Interviewer: A tryptophan sits on a strand in this site, with helices and loops nearby. The target is a helix-turn-helix DNA binding domain protein from Caudoviricetes, possibly just one domain of it, and the binder is a nanobody.

Target sequence: MPDRLKVHNVILAVSQREGELVQKRNPHMRNWSIITRERELVGLNIGEWVITETAARGMRDYDGMVRYLTRAEARTRALSKSV

Starting nanobody: EVQLVESGGGLVQAGDSLRLSCTASGRTSSTLQMAWFRQAPGKEREFVSVIIWGVGITDYADSVRGRFSISADSAKNTVYLQMNSLKPEDTAVYYCAVSKAVIGLGSIRSDYPYHWGQGTQVTVSS

How do they meet?

Designer: Every structure and outcome here comes from computational prediction, with nothing measured. That tryptophan is the target's W49. The nanobody's CDR3 pairs with its strand through backbone hydrogen bonds, CDR2 rests on the helix carrying V66 and R67, and CDR1 reaches E53 and R57. Numbering is sequential along each chain, not an antibody scheme.

Interviewer: Mutations are all in the nanobody, and each round challenges the incumbent, the best design so far. We begin with M34V and A101M. M34 has no steady contact, while A101 grazes the target from V50 to E53.

Designer: Computed binding goes up, and both are kept. M101 reaches the target's V22, V34 makes no steady contact, and the binder's L32 now meets E53. Methionine plausibly fills space that alanine leaves empty, though the pair is judged together.

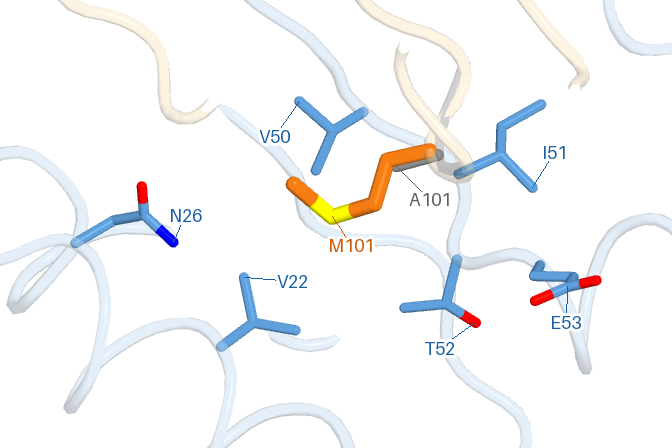
A101M near the target's V22 and V50 to E53, with the old side chain gray, the new one orange and target residues blue. Here and below, any dashes link polar atoms that lie close in one sampled model; the text follows the consensus of the predictions, so the two can differ.

Interviewer: Next, T31V, K100S, L105F and Y112N. T31 has no steady partner, K100 lies against E53, L105 brushes W49 and E73, and Y112 rests on M29.

Designer: This scores above the incumbent and replaces it. S100 still meets E53, F105 makes a backbone hydrogen bond to E73, N112 only skims H28, and V31 stays free. The backbone bond may help, but no single mutation can be credited.

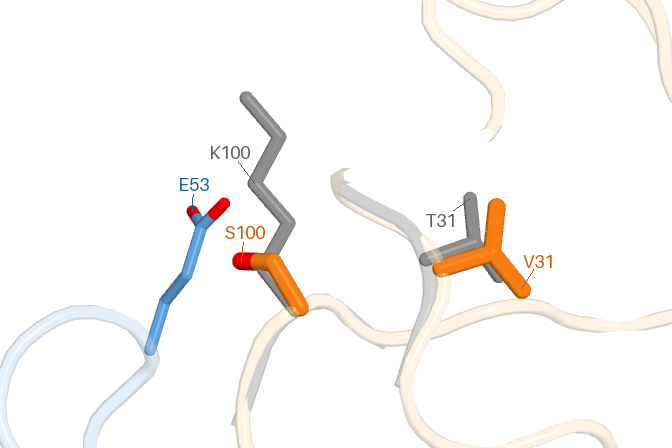
K100S and T31V, with the target's E53.

Interviewer: What about S29D, V55A and I103A? S29 and V55 make backbone bonds to R57 and R67 respectively. V55 also touches Y62, D63 and V66, and I103 leans on V50.

Designer: The modelled interaction gets weaker, so the incumbent stays. Both backbone bonds survive, but A55 loses Y62, A103 hardly reaches V50, and the binder's S30 loses its bond to E53. Alanine probably covers too little nonpolar surface.

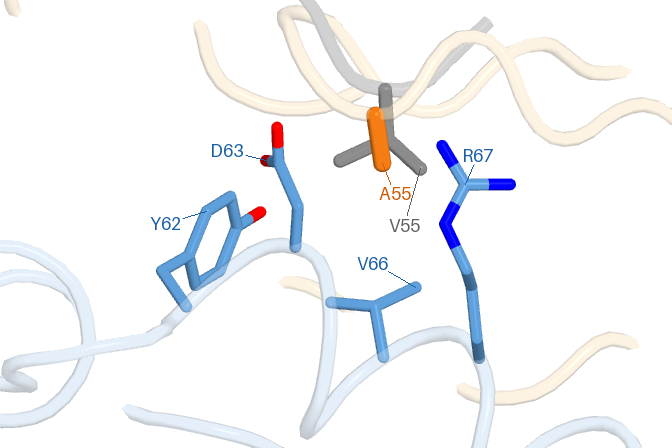
V55A beside the target's Y62, D63, V66 and R67.

Interviewer: Now I52T, I103M, R109Y and P113L. I52 sits against V66 and I103 against V50, while R109 and P113 just brush H28 and N26.

Designer: They are predicted to impair binding. M103 keeps V50, but T52 only grazes Y62 and V66, Y109 has no steady partner, and L113 remains peripheral. Smaller, more polar threonine may be a poor match for V66.

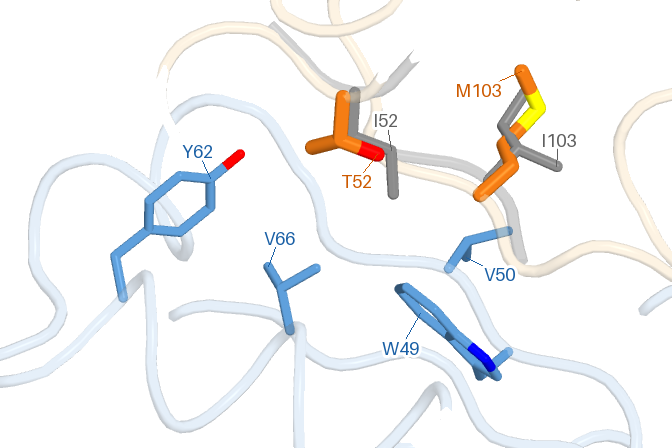
I103M and I52T, with the target's W49, V50, Y62 and V66.

Interviewer: S30D and I52E bring in two acids, where S30 hydrogen-bonds to E53 and I52 contacts V66.

Designer: Computed binding goes down sharply. D30 forms a salt bridge with R57 but sits close to the like-charged E53. E52 trades V66 for a hydrogen bond and contact with Y62, and the binder's V55 loses its bond to R67. Repulsion and lost nonpolar contact likely outweigh the gains.

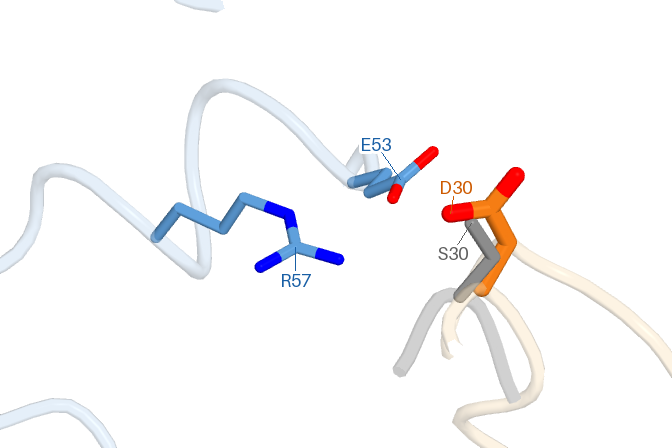
S30D with the target's E53 and R57.

Interviewer: And S30Y, L32Y and V102I? S30 bonds to E53, L32 lies against it, and V102 touches W49 and Y62 while pairing its backbone with I51.

Designer: That variant scores below the incumbent. Y30 covers E53 and R57 without the hydrogen bond, Y32 spans E53, A56 and Y62, and I102 keeps its contacts and adds side-chain contact with I51. Crowding is possible, but the contacts don't explain the drop.

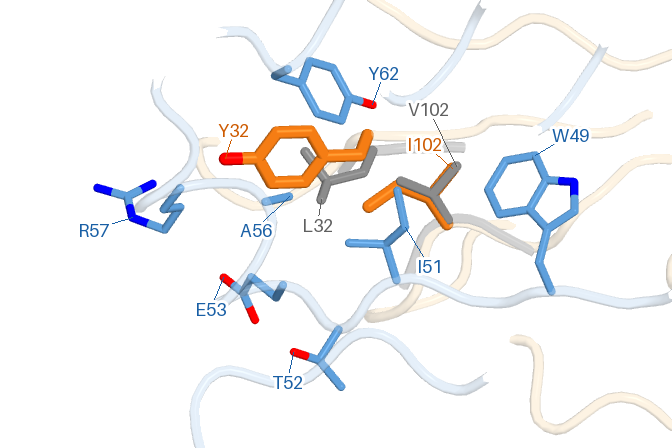
V102I and L32Y among the target's W49, I51, E53, A56 and Y62.

Interviewer: Take V55I, S100Q, I103P and S107P. V55 sits on the V66 helix, S100 on E53 and I103 on V50, and S107 hydrogen-bonds to E48.

Designer: It is far less likely to bind, by the model, which finds no reliable placement. Proline lacks a backbone NH and restricts the chain, so two of them may distort the stretch that pairs with the target's strand.

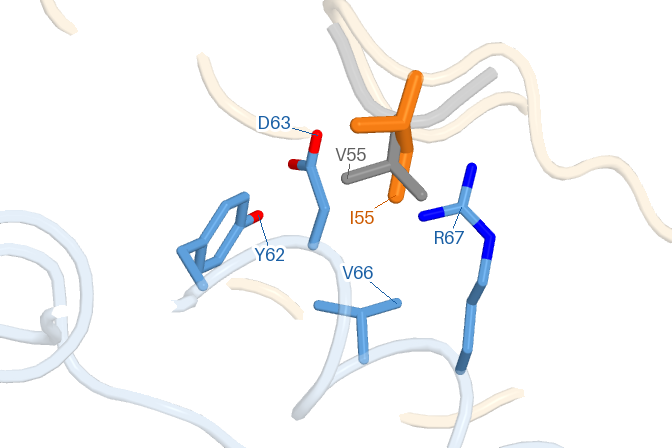
V55I with the target's Y62, D63, V66 and R67.

Interviewer: Then S30K, L32Q, I52L and I57Y. The first two residues meet E53, I52 touches V66, and I57 touches V66 and R67.

Designer: The modelled interaction gets much weaker. K30 scarcely reaches E53 despite its opposite charge, though Q32 keeps contact. L52 moves to Y62, and Y57 hydrogen-bonds to D63. The binder's V55 also lets go of V66 and R67, suggesting that CDR2 has slipped from its seat.

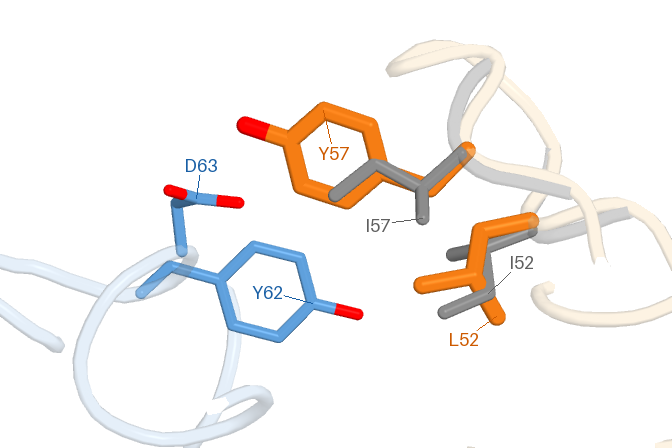
I57Y and I52L near the target's Y62 and D63, with the old binder overlaid on the new pose.

Interviewer: How do L32Y, S99P and I103L fare? L32 contacts E53, S99 has no steady partner, and I103 contacts V50.

Designer: They are predicted to improve binding, and all three enter the incumbent. Y32 lies against A56 and Y62, L103 keeps V50, and the binder's M101 joins it there. CDR1 loses its bonds from S29 and S30, while its R27 forms a salt bridge with E53, albeit near the target's R57. P99 makes no steady contact but may stiffen CDR3. Since L32Y also appears in a losing round, its company seems to matter.

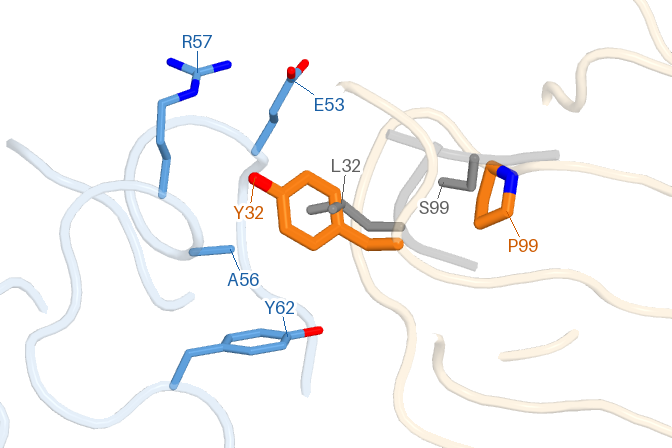
L32Y and S99P, with the target's E53, A56, R57 and Y62.

Interviewer: Next come L103H and G104I. L103 rests on V50, and G104 pairs its backbone with W49.

Designer: Computed binding goes down steeply, and no dependable pose emerges. Histidine is a more polar neighbour for V50, and branched isoleucine may not fit where glycine meets the strand.

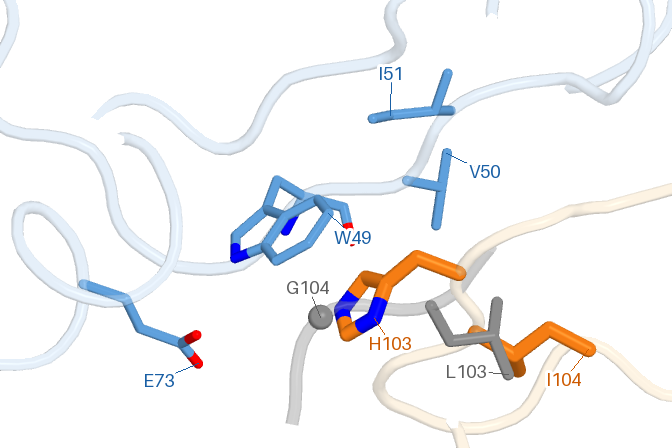
L103H and G104I beside the target's W49, V50, I51 and E73.

Interviewer: What of Y32W and G104D? Y32 touches A56 and Y62, and G104 has that bond to W49.

Designer: The pair scores far below the incumbent, with no trustworthy complex. Tryptophan may be too bulky, or aspartate unwelcome near the target's acidic E48 and E73.

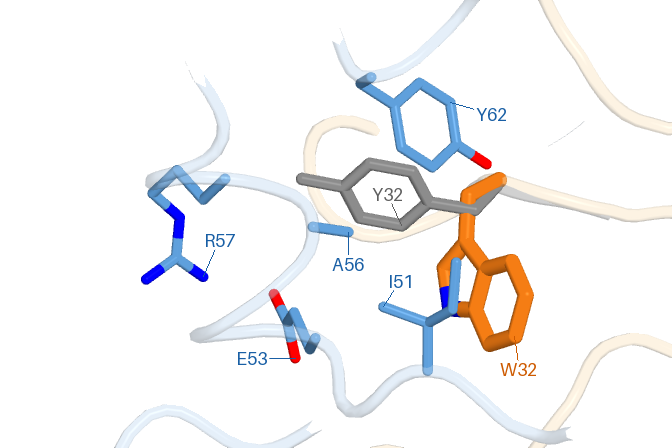
Y32W near the target's A56 and Y62, with the variant overlaid on the earlier pose.

Interviewer: L103N and G104K return to the residues facing V50 and W49, this time with an amide and a positive charge.

Designer: These are predicted to impair binding severely, and the model cannot settle on a pose. With nonpolar, acidic and basic replacements all faring poorly, space or backbone shape may be the issue at 104, although each comes with another mutation.

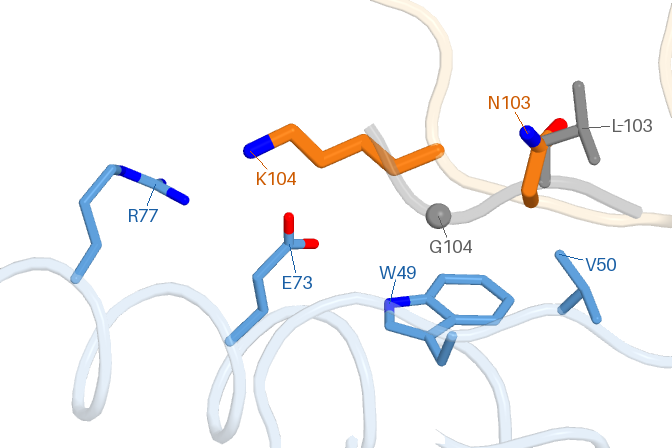
G104K and L103N with the target's W49, V50, E73 and R77.

Interviewer: Consider V102A, L103K, F105D and P113D. V102 touches W49 and Y62, L103 touches V50, F105's backbone bonds to E73, and P113 skims N26.

Designer: The modelled interaction gets far weaker. The backbone bonds hold, but A102 loses W49, K103 only grazes V50, and D105 puts negative charge beside E73. D113 stays marginal, and the binder's R27 loses its salt bridge. Backbone pairing apparently needs nonpolar side chains supporting it.

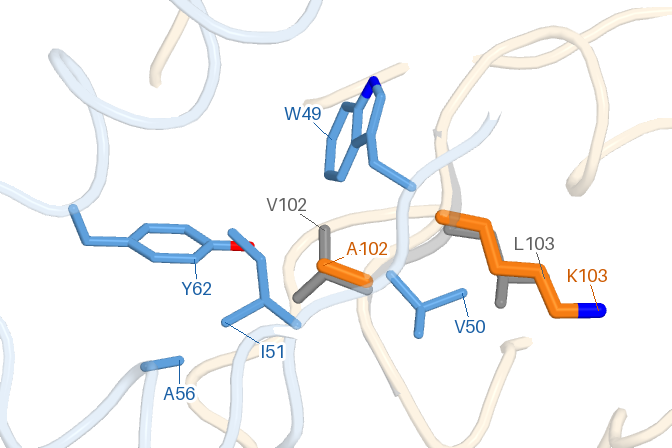
V102A and L103K with the target's W49, V50, I51, A56 and Y62.

Interviewer: And S30A, S100N, G104Y and F105I? Both serines now just brush E53, while G104 and F105 make backbone bonds to W49 and E73.

Designer: This one is much less likely to bind, by the model, and has no convincing pose. A large ring replacing glycine is my main suspect, though four mutations share the result.

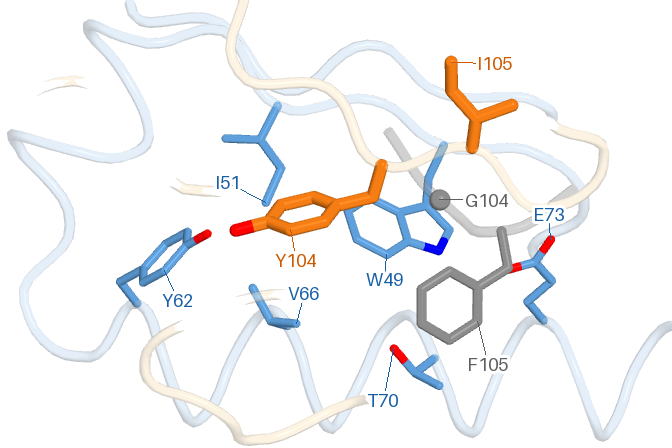
G104Y and F105I near the target's W49, T70 and E73, with the variant overlaid on the earlier pose.

Interviewer: Y32L and M101A restore starting residues, alongside Y114P. Y32 contacts A56 and Y62, M101 contacts V22, V50 and T52, and Y114 has no steady partner.

Designer: Computed binding goes down a long way. L32 returns to E53, and A101 loses V22 and only skims the strand. That supports larger residues at these positions, but P114, while making no steady contact, could also disturb the loop.

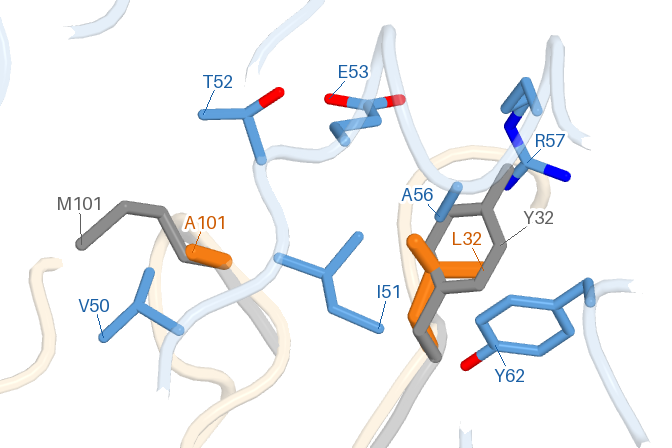
M101A and Y32L near the target's V50, T52, E53, A56 and Y62.

Interviewer: What happens with G106F and R109P? G106 makes a backbone bond to E73, and R109 rests on H28.

Designer: They score below the incumbent. F106 keeps the bond and adds contact with E73 and R77, while P109 loses H28. That loss or a strained loop may outweigh the ring's extra contact.

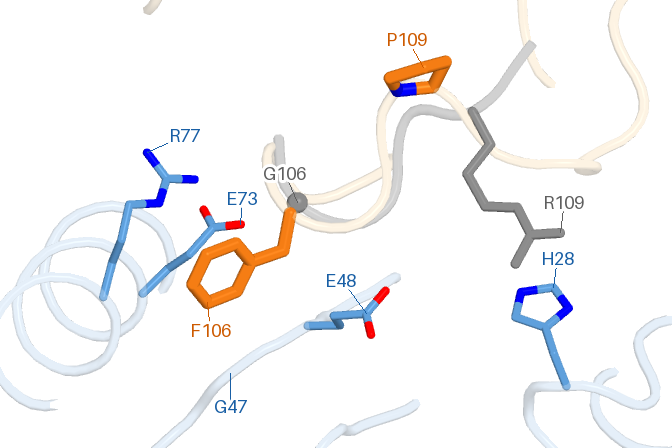
G106F and R109P with the target's H28, E48, E73 and R77.

Interviewer: Now G104D with R109N, changing the partners of W49 and H28.

Designer: The pair is predicted to impair binding greatly. D104 keeps the backbone pairing and even adds a hydrogen bond to W49, but lies close to both E48 and E73. The binder's G106 loses its bond to E73, and N109 loses H28. Repulsion plausibly adds to the cost of replacing glycine.

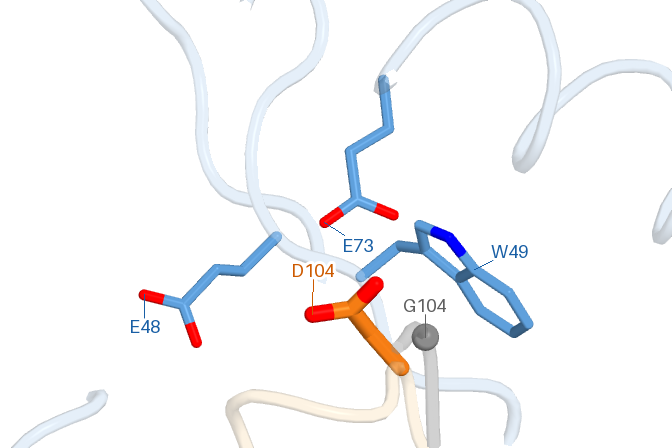
G104D among the target's E48, W49 and E73.

Interviewer: How about Y32S, V55M and G104D? Y32 meets A56 and Y62, V55 meets D63 and R67, and G104 pairs with W49.

Designer: The modelled interaction gets much weaker, leaving no credible pose. All three loops change, including the loss of a ring and of that glycine, so I can't say what methionine contributes.

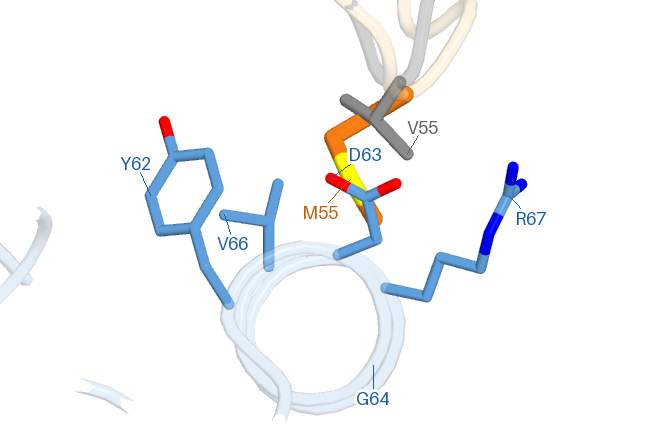
V55M near the target's D63, V66 and R67, with the variant overlaid on the earlier pose.

Interviewer: Then Y32T, V55I and F105H, where the old residues meet A56 and Y62, D63 and R67, and E73, respectively.

Designer: It scores far below the incumbent. T32 only grazes Y62, and H105 loses the backbone bond to E73. I55 adds contact with V66, but the binder's I52 loses it. The losses at 32 and 105 seem the likelier causes.

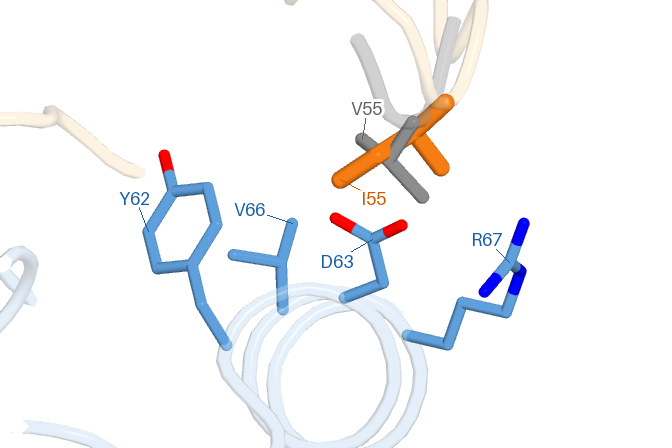
V55I against the target's Y62, D63, V66 and R67.

Interviewer: Which design comes out best overall?

Designer: The incumbent from round nine, carrying T31V, L32Y, M34V, S99P, K100S, A101M, I103L, L105F and Y112N. It scores far above the start, with a confidently predicted interface.

Final nanobody: EVQLVESGGGLVQAGDSLRLSCTASGRTSSVYQVAWFRQAPGKEREFVSVIIWGVGITDYADSVRGRFSISADSAKNTVYLQMNSLKPEDTAVYYCAVPSMVLGFGSIRSDNPYHWGQGTQVTVSS

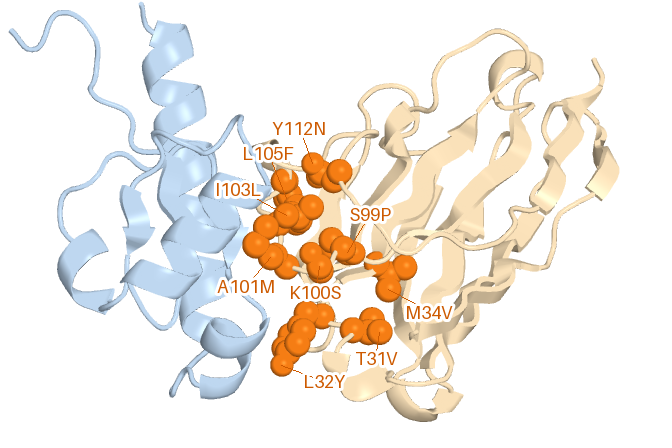
The whole final complex, with the target pale blue, the binder pale orange and side chains that differ from the start as orange spheres.

Interviewer: So what does this target want from a binder?

Designer: The predictions favor a CDR3 that pairs with the target's strand, binder V102 with I51 and G104 with W49, supported by nonpolar side chains. That means methionine at 101 reaching V22, V50 and T52, valine at 102 against W49 and Y62, and leucine or isoleucine at 103 on V50. The backbones of F105 and G106 hold E73, S107 bonds to E48, and R109 rests on H28.

In CDR1 they favor tyrosine at 32 against A56 and Y62, with R27 pairing with E53. In CDR2 they favor branched nonpolar residues, I52, V55 and I57, along the helix from D63 to T70.

They disfavor replacing G104, putting acids near E48, E53 or E73, and shrinking or polarizing the nonpolar contacts. Since the mutations come in groups, each individual preference remains an inference.